The target was a thermonuclease family protein from Oleomonas cavernae.

Target sequence: MLAVFEPGPPTPPGAVVGRASVVDGDTIEIHGERIRMFGIDAPESGQLCQDAKGSDYRCSQQAANHLDGLIGWSTVSCEGSERDRYGRLIATCTARGQDLSEKMVRDGWAMAFTRYSSRYVGAEAAAKAAGNGIWTGSFTPPWEWREAHR

Its binding site consisted mostly of loops rich in arginine and aromatic residues. The stretch from Ser81 to Arg88 formed the center, with Ile90, Phe113, Arg115, Tyr116 and the helical Arg146 around it.

The starting design was a 75-residue minibinder: QREYSDEEDEEEYRELENEPGGRWALEKLREAGILVKNDPKARKVFARFMRKQAEEDPPGTPIPPKLLAELIRAQ

Predicted starting complex, target first:
Amino acid sequence: MLAVFEPGPPTPPGAVVGRASVVDGDTIEIHGERIRMFGIDAPESGQLCQDAKGSDYRCSQQAANHLDGLIGWSTVSCEGSERDRYGRLIATCTARGQDLSEKMVRDGWAMAFTRYSSRYVGAEAAAKAAGNGIWTGSFTPPWEWREAHR
Amino acid sequence: QREYSDEEDEEEYRELENEPGGRWALEKLREAGILVKNDPKARKVFARFMRKQAEEDPPGTPIPPKLLAELIRAQ
């Protein structure tokens, strides 16, 4: 049975709640609102990484798939009040009580975006130490890859 | 670091006023009492800031309307 949804009070400014579709490893969309997940930078579209054997793999696609798996069928709640130059809301997003940015970094599918925040540096260090995700091999940091491909 | 002409700054401003991030920033400035569109000095400051951010900062860097307001008011 589909639940009958009665809208609650208006979402506070900067808060977005709903079913999310994944755009890439650090970007989701809820109700047509593009949301850039706070504090992280995931592999860019078209970016390749190298696995432990030095073979290329589509790390951008793997990151997006991982985020989709973390969300599953859960409602996602995003809170933030600032936007980037593309008009995307920059927000901390949670699903199942978990910070999605933290999980992406800890699982090795995004890097801490230290230009803006140190919040996820610990999760990154843990991912690197464990060899999770992109840390199983080698890669160009997403911001360096982006600069080289402008 | 390039220097840009007044004409280039005005063209950049016109582009920004049609981009979602630019429109959002201009609305936040308007809410703070700053009518950028009506002030050539404000347009120049706005265009230069946004251009520098686009050139130097990665996507997902927040536009800081409070800092922009401070910069515009200081001119």

It met the target mainly through a proline-rich loop, Asp57 to Ile63, between its third and fourth helices. Each design below was compared with the parent sequence, meaning the best one found up to that point. All structures, and all gains, losses and ties, were computed rather than measured.

The first design, Pro62Met, was computed to be unfavorable. The binder's Pro62 had rested against the target's Glu82, Ile90 and Tyr116, whereas the methionine variant could not be placed reliably. Proline offers a compact nonpolar surface and restricts the backbone, and a long, flexible side chain probably replaced neither feature well.

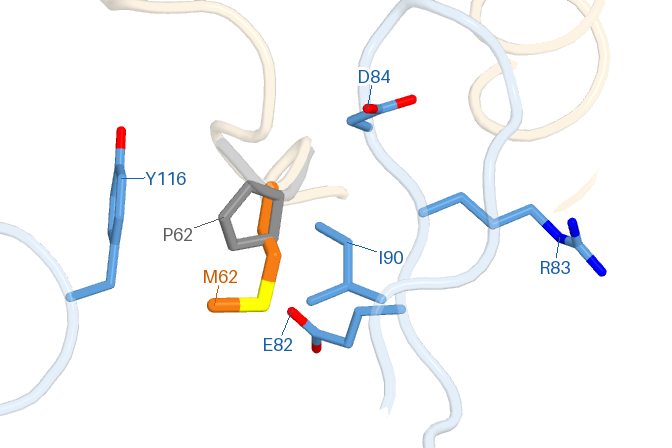
Pro62Met near the target's Glu82, Ile90 and Tyr116, with the old side chain in gray, the new one in orange and target residues in blue. Here and below, any dashes link polar atoms that lie close in one sampled model; the description keeps to bonds found in a majority of the models.

With Trp24Ala, predicted affinity was much lower. This tryptophan in the binder's second helix had lain against the target's Glu82 and Arg83, and without it no convincing complex emerged. An indole ring can cover the aliphatic parts of long charged side chains, which a methyl group is likely too small to do.

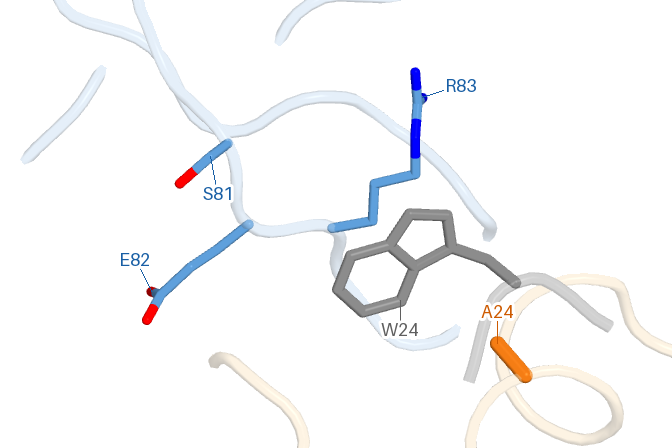
Trp24Ala beside the target's Ser81, Glu82 and Arg83.

Gln53Lys, in the third helix, reduced predicted binding. The glutamine had only grazed the target's Arg85, and the lysine variant's position was uncertain. Added positive charge near an arginine may have been unwelcome, though so faint a contact explains little.

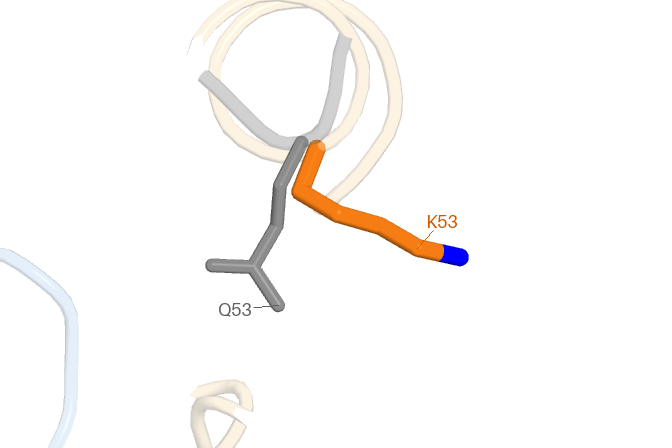
Gln53Lys, with no target residue close enough to draw.

Predicted affinity was also lower when Glu55Lys was combined with Ile63Val. The binder's Glu55 had brushed the target's Arg150, while Ile63 had made a backbone-to-backbone hydrogen bond with Arg83 and leaned on Asp84 and Arg85. The variant had no dependable binding mode. Either the charge reversal or the shorter side chain could have been responsible.

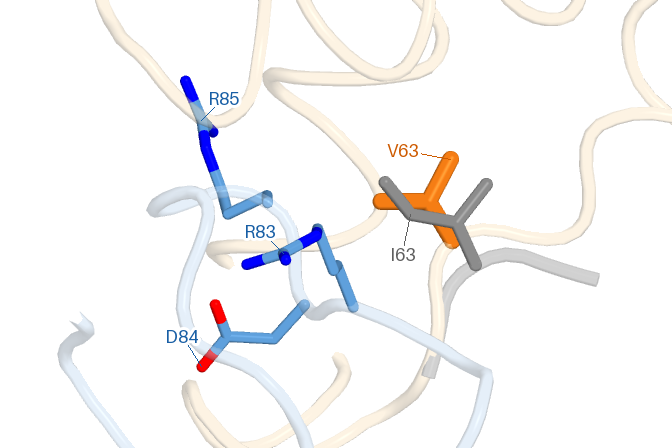
Ile63Val with the target's Arg83, Asp84 and Arg85.

Asp57Gly was computed to be unfavorable. The aspartate had formed a salt bridge with the target's Arg115, and the glycine variant did not settle into a clear pose. Glycine leaves no side chain to meet that arginine, and it may also have loosened the binding loop.

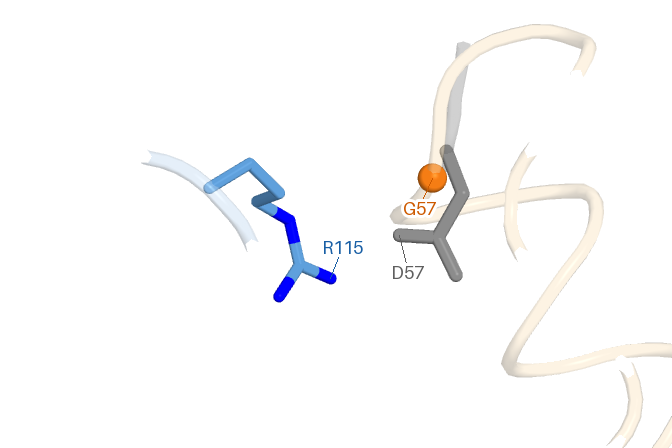
Asp57Gly next to the target's Arg115.

For Pro20Leu, predicted binding was sharply reduced. Pro20, in the binder's second helix, had made only glancing contact with the target's Tyr86 and Gly87, yet the leucine variant could not be positioned with confidence. Perhaps there was no room for leucine, or proline helped shape the helix carrying Trp24.

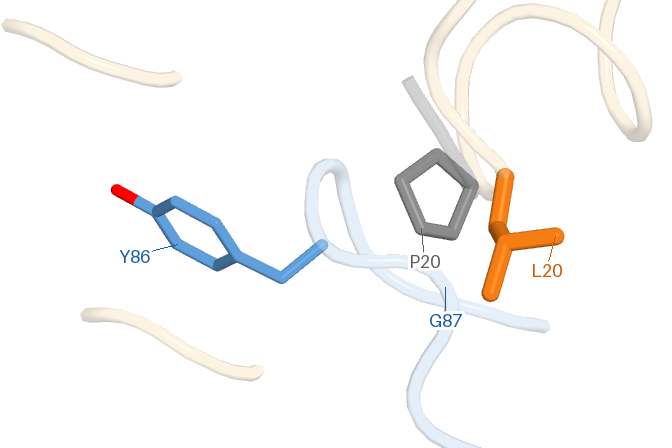
Pro20Leu near the target's Tyr86 and Gly87.

Pro59Asp together with Ile63Trp gave much lower predicted affinity. The binder's Pro59 had nestled against the target's Tyr86 and Arg146, and Ile63 had lain along Arg83 to Arg85. No reliable complex was found. Aspartate would give up a ring suited to touching tyrosine, and tryptophan might crowd the backbone hydrogen bond, but the two effects could not be separated.

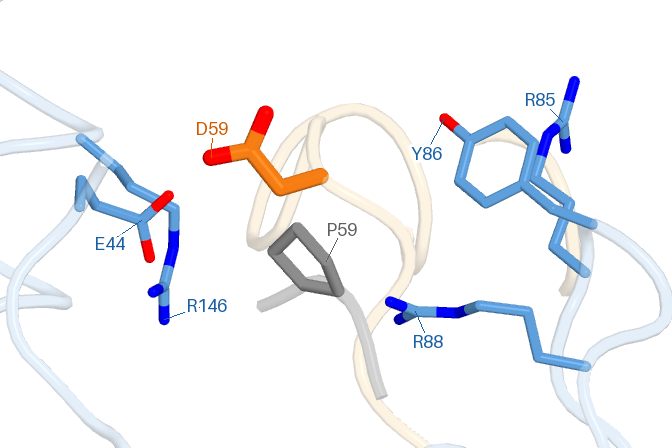
Pro59Asp among the target's Glu44, Arg85, Tyr86, Arg88 and Arg146.

The pair Ala54Gln and Pro62Glu was computed to be strongly unfavorable. The binder's Ala54 had sat against the target's Arg85 and hydrogen-bonded to it through the backbone, while Pro62 had touched Glu82, Ile90 and Tyr116. The new pose was uncertain. Glutamine may have been too large, or glutamate ill suited to a spot between an acid and a hydrophobic residue.

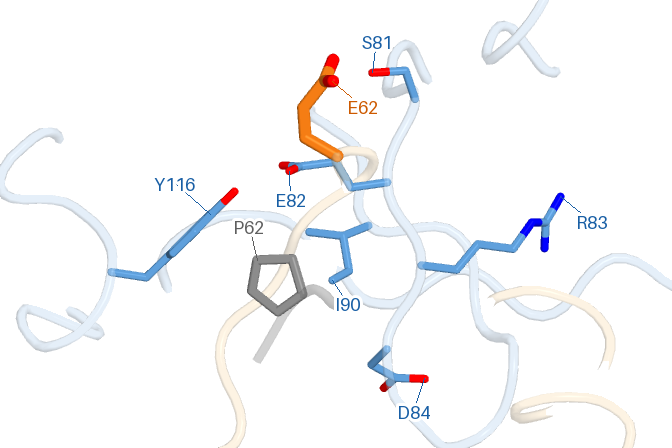
Pro62Glu, overlaid on the earlier design's pose, with the target's Glu82, Ile90 and Tyr116.

Asp57Tyr with Thr61Val reduced predicted binding. The parent sequence had the salt bridge from Asp57 to the target's Arg115, and its Thr61 lightly touched Arg83 to Arg85, Ile90 and Phe113. The variant lacked a trustworthy pose. Tyrosine removed a charge and valine removed a hydroxyl, so neither could be blamed alone. After this design, the starting sequence was still the parent.

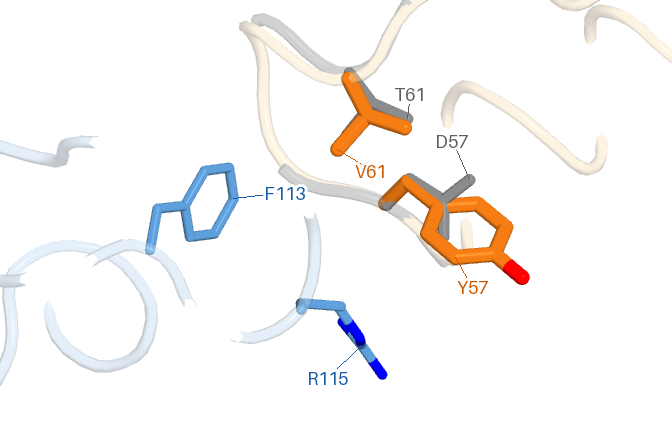
Thr61Val and Asp57Tyr near the target's Phe113 and Arg115.

With Pro65Trp, predicted affinity was higher. Neither residue at this position in the binder's fourth helix touched the target consistently, and Ala54 lost its packing against the target's Arg85. The contacts therefore did not explain the gain, which may have come from an effect on the neighboring loop. Trp65 was carried forward.

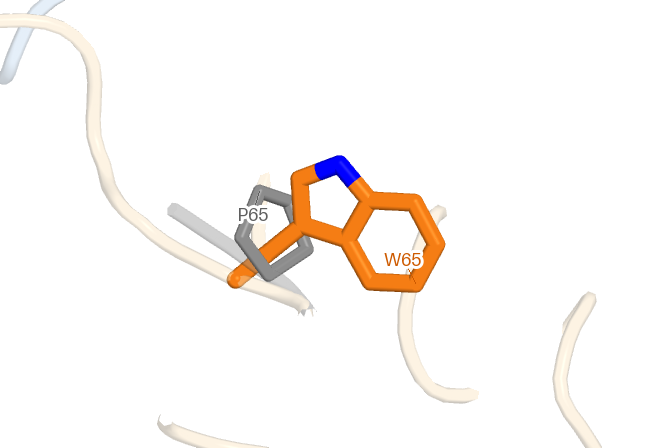
Pro65Trp, with no target residue within drawing range.

Asp57Phe left predicted binding essentially unchanged. Phenylalanine kept a backbone hydrogen bond to the target's Arg85 and traded the salt bridge to Arg115 for packing against the same residue, while the binder's Pro58 lost its contact with Arg115. Aromatic rings can associate favorably with arginine, which plausibly made up for the missing charge. The parent sequence kept its aspartate.

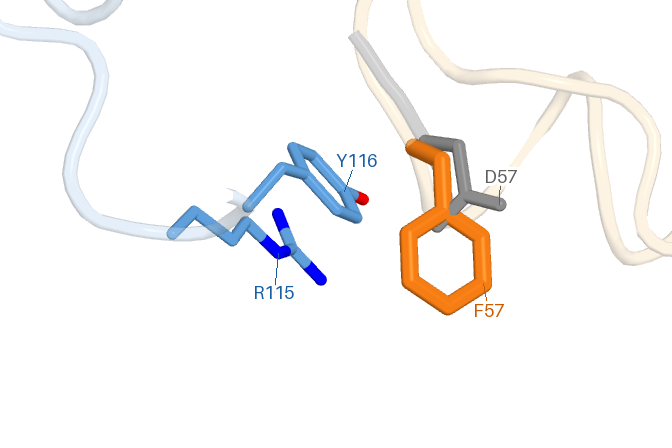
Asp57Phe beside the target's Arg115 and Tyr116.

Lys66Arg was computed to be favorable. The lysine, in the binder's fourth helix, had made no lasting contact, but arginine formed a salt bridge with the target's Glu82. Since the charge was the same, the benefit probably came from arginine's reach and its broad guanidinium group, which pairs well with a carboxylate. Arg66 joined the parent sequence.

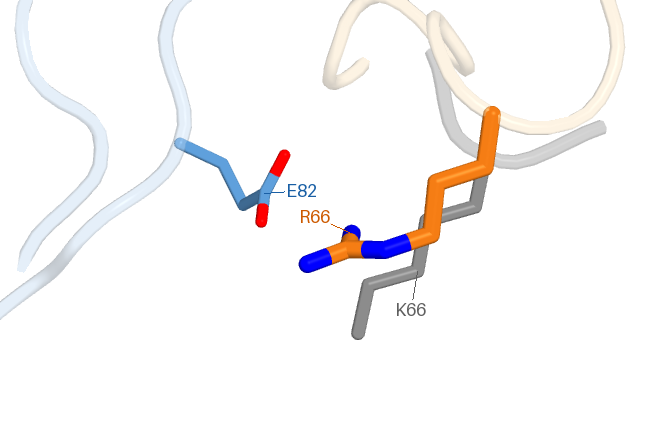
Lys66Arg and the target's Glu82.

Predicted binding improved when Glu15Arg was combined with Asp57Phe. Position 15, in the binder's first helix, had no persistent target contact before or after. Phe57 again replaced the salt bridge with packing against the target's Arg115, and the backbones of both Phe57 and Pro58 gained hydrogen bonds to Arg85. Asp57Phe alone had been neutral in a parent lacking Arg66, so the gain could have come from Arg15, the new background or the combination. Both mutations were kept.

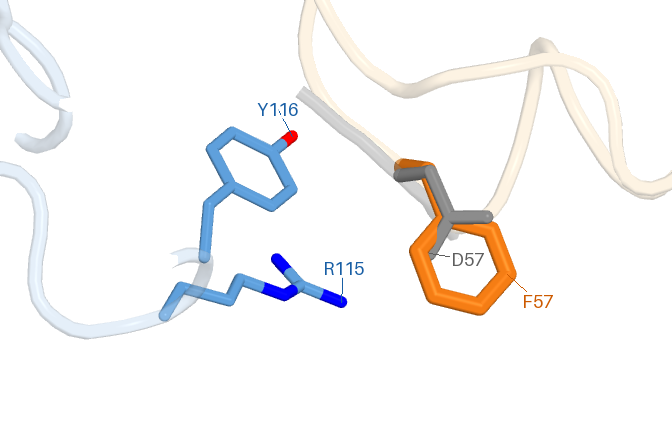
Asp57Phe in this design, with the target's Arg115 and Tyr116.

For Trp24Thr with Ala54Tyr, predicted affinity was far lower. The binder's Trp24 had covered the target's Glu82 and Arg83, and Ala54 had fitted against Arg85. The variant could not be docked convincingly. Losing the large ring may have hurt, as it seemed to with Trp24Ala, but tyrosine could also have crowded Arg85.

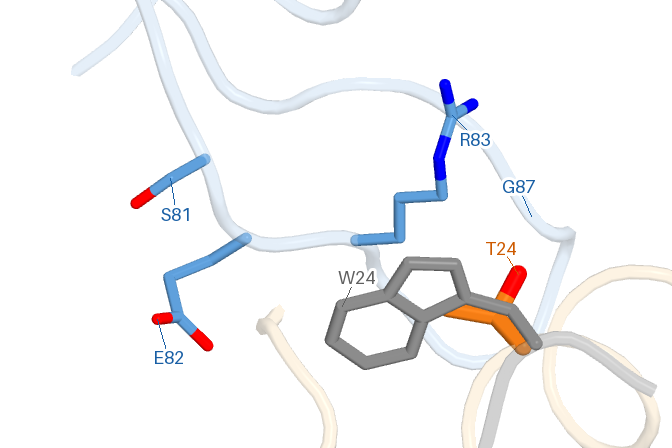
Trp24Thr, overlaid on the earlier design's pose, near the target's Glu82 and Arg83.

Pro40Ala was computed to be about neutral. Neither residue at this position in the binder's third helix made stable contact with the target, and alanine generally suits a helix. The mutation was not adopted.

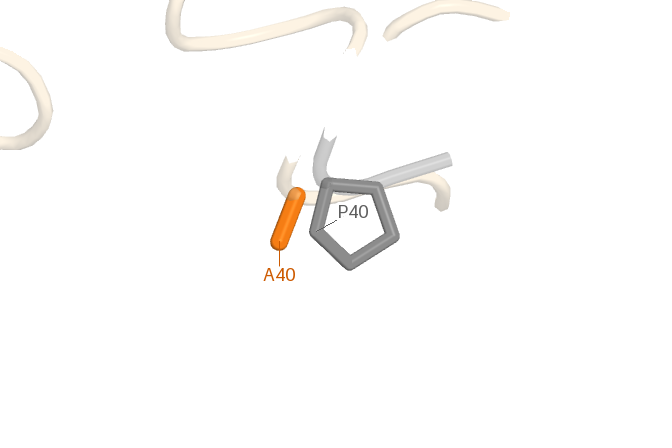
Pro40Ala, with no target residue near enough to show.

Predicted affinity was about the same with Glu12Leu. Swapping an acid for a hydrophobic residue in the binder's first helix neither made nor broke a steady target contact, and the parent sequence stayed as it was.

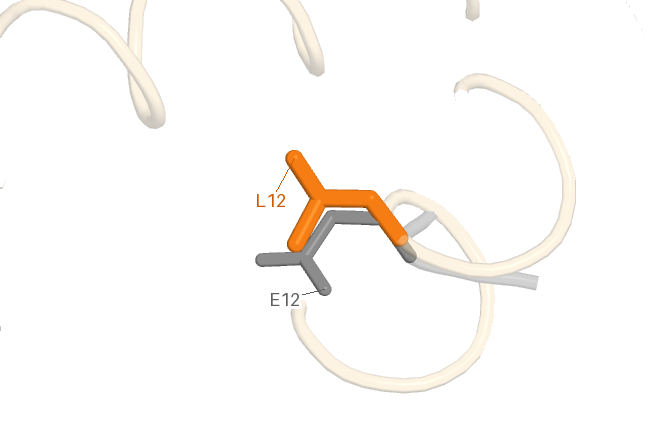
Glu12Leu, with no target residue close enough to appear.

Leu35Asp likewise left predicted binding about level. Neither leucine nor aspartate in this binder loop engaged the target consistently, which probably explains the tolerance. Leu35 was retained.

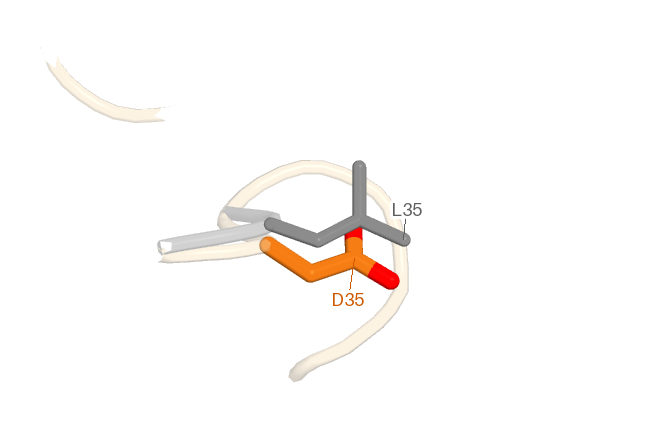
Leu35Asp, with no target residue in drawing distance.

The best design overall carried Glu15Arg, Asp57Phe, Pro65Trp and Lys66Arg. Its predicted binding was greatly improved over the start, and its interface was modelled with confidence.

Final sequence: QREYSDEEDEEEYRRLENEPGGRWALEKLREAGILVKNDPKARKVFARFMRKQAEEFPPGTPIPWRLLAELIRAQ

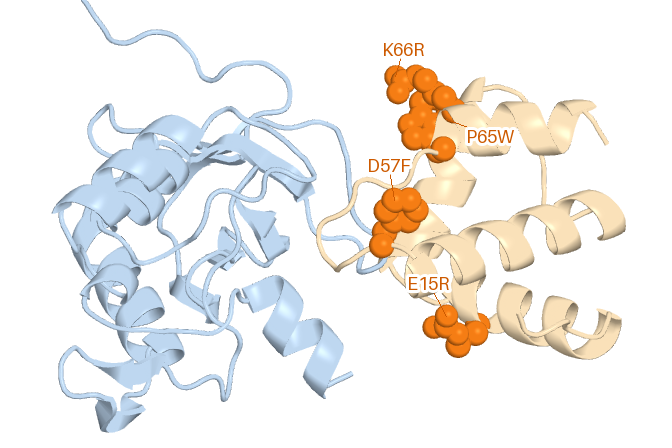
The whole final complex, with the target in pale blue, the binder in pale orange and the side chains that differ from the start as orange spheres.

Against this target, the predictions favored a firmly shaped binder loop that hydrogen-bonded through its backbone: Phe57 and Pro58 to the target's Arg85, Gly60 to Asp84, and Ile63 to Arg83, with Glu56 reaching Arg115 just before the loop. Prolines supplied compact packing, with Pro58 on the target's Phe113 and Tyr116, Pro59 on Tyr86 and Arg146, and Pro62 on Glu82 and Ile90. The binder's Thr61 added packing and a hydrogen bond to Tyr116.

Around that core, they favored a large aromatic at binder position 24 over the target's Glu82 and Arg83, arginine at 66 to pair with Glu82, and either aspartate or phenylalanine at 57 to meet Arg115. Trp65 helped without a clear contact, while positions 12, 35 and 40 tolerated the changes tried.

The predictions argued against shrinking Trp24, putting glycine at 57 or lysine at 53, and replacing Pro20 with leucine or Pro62 with methionine. They also leaned toward keeping Ala54 small and leaving Glu55, Pro59, Thr61 and Ile63 in place, though those residues were only ever changed in pairs.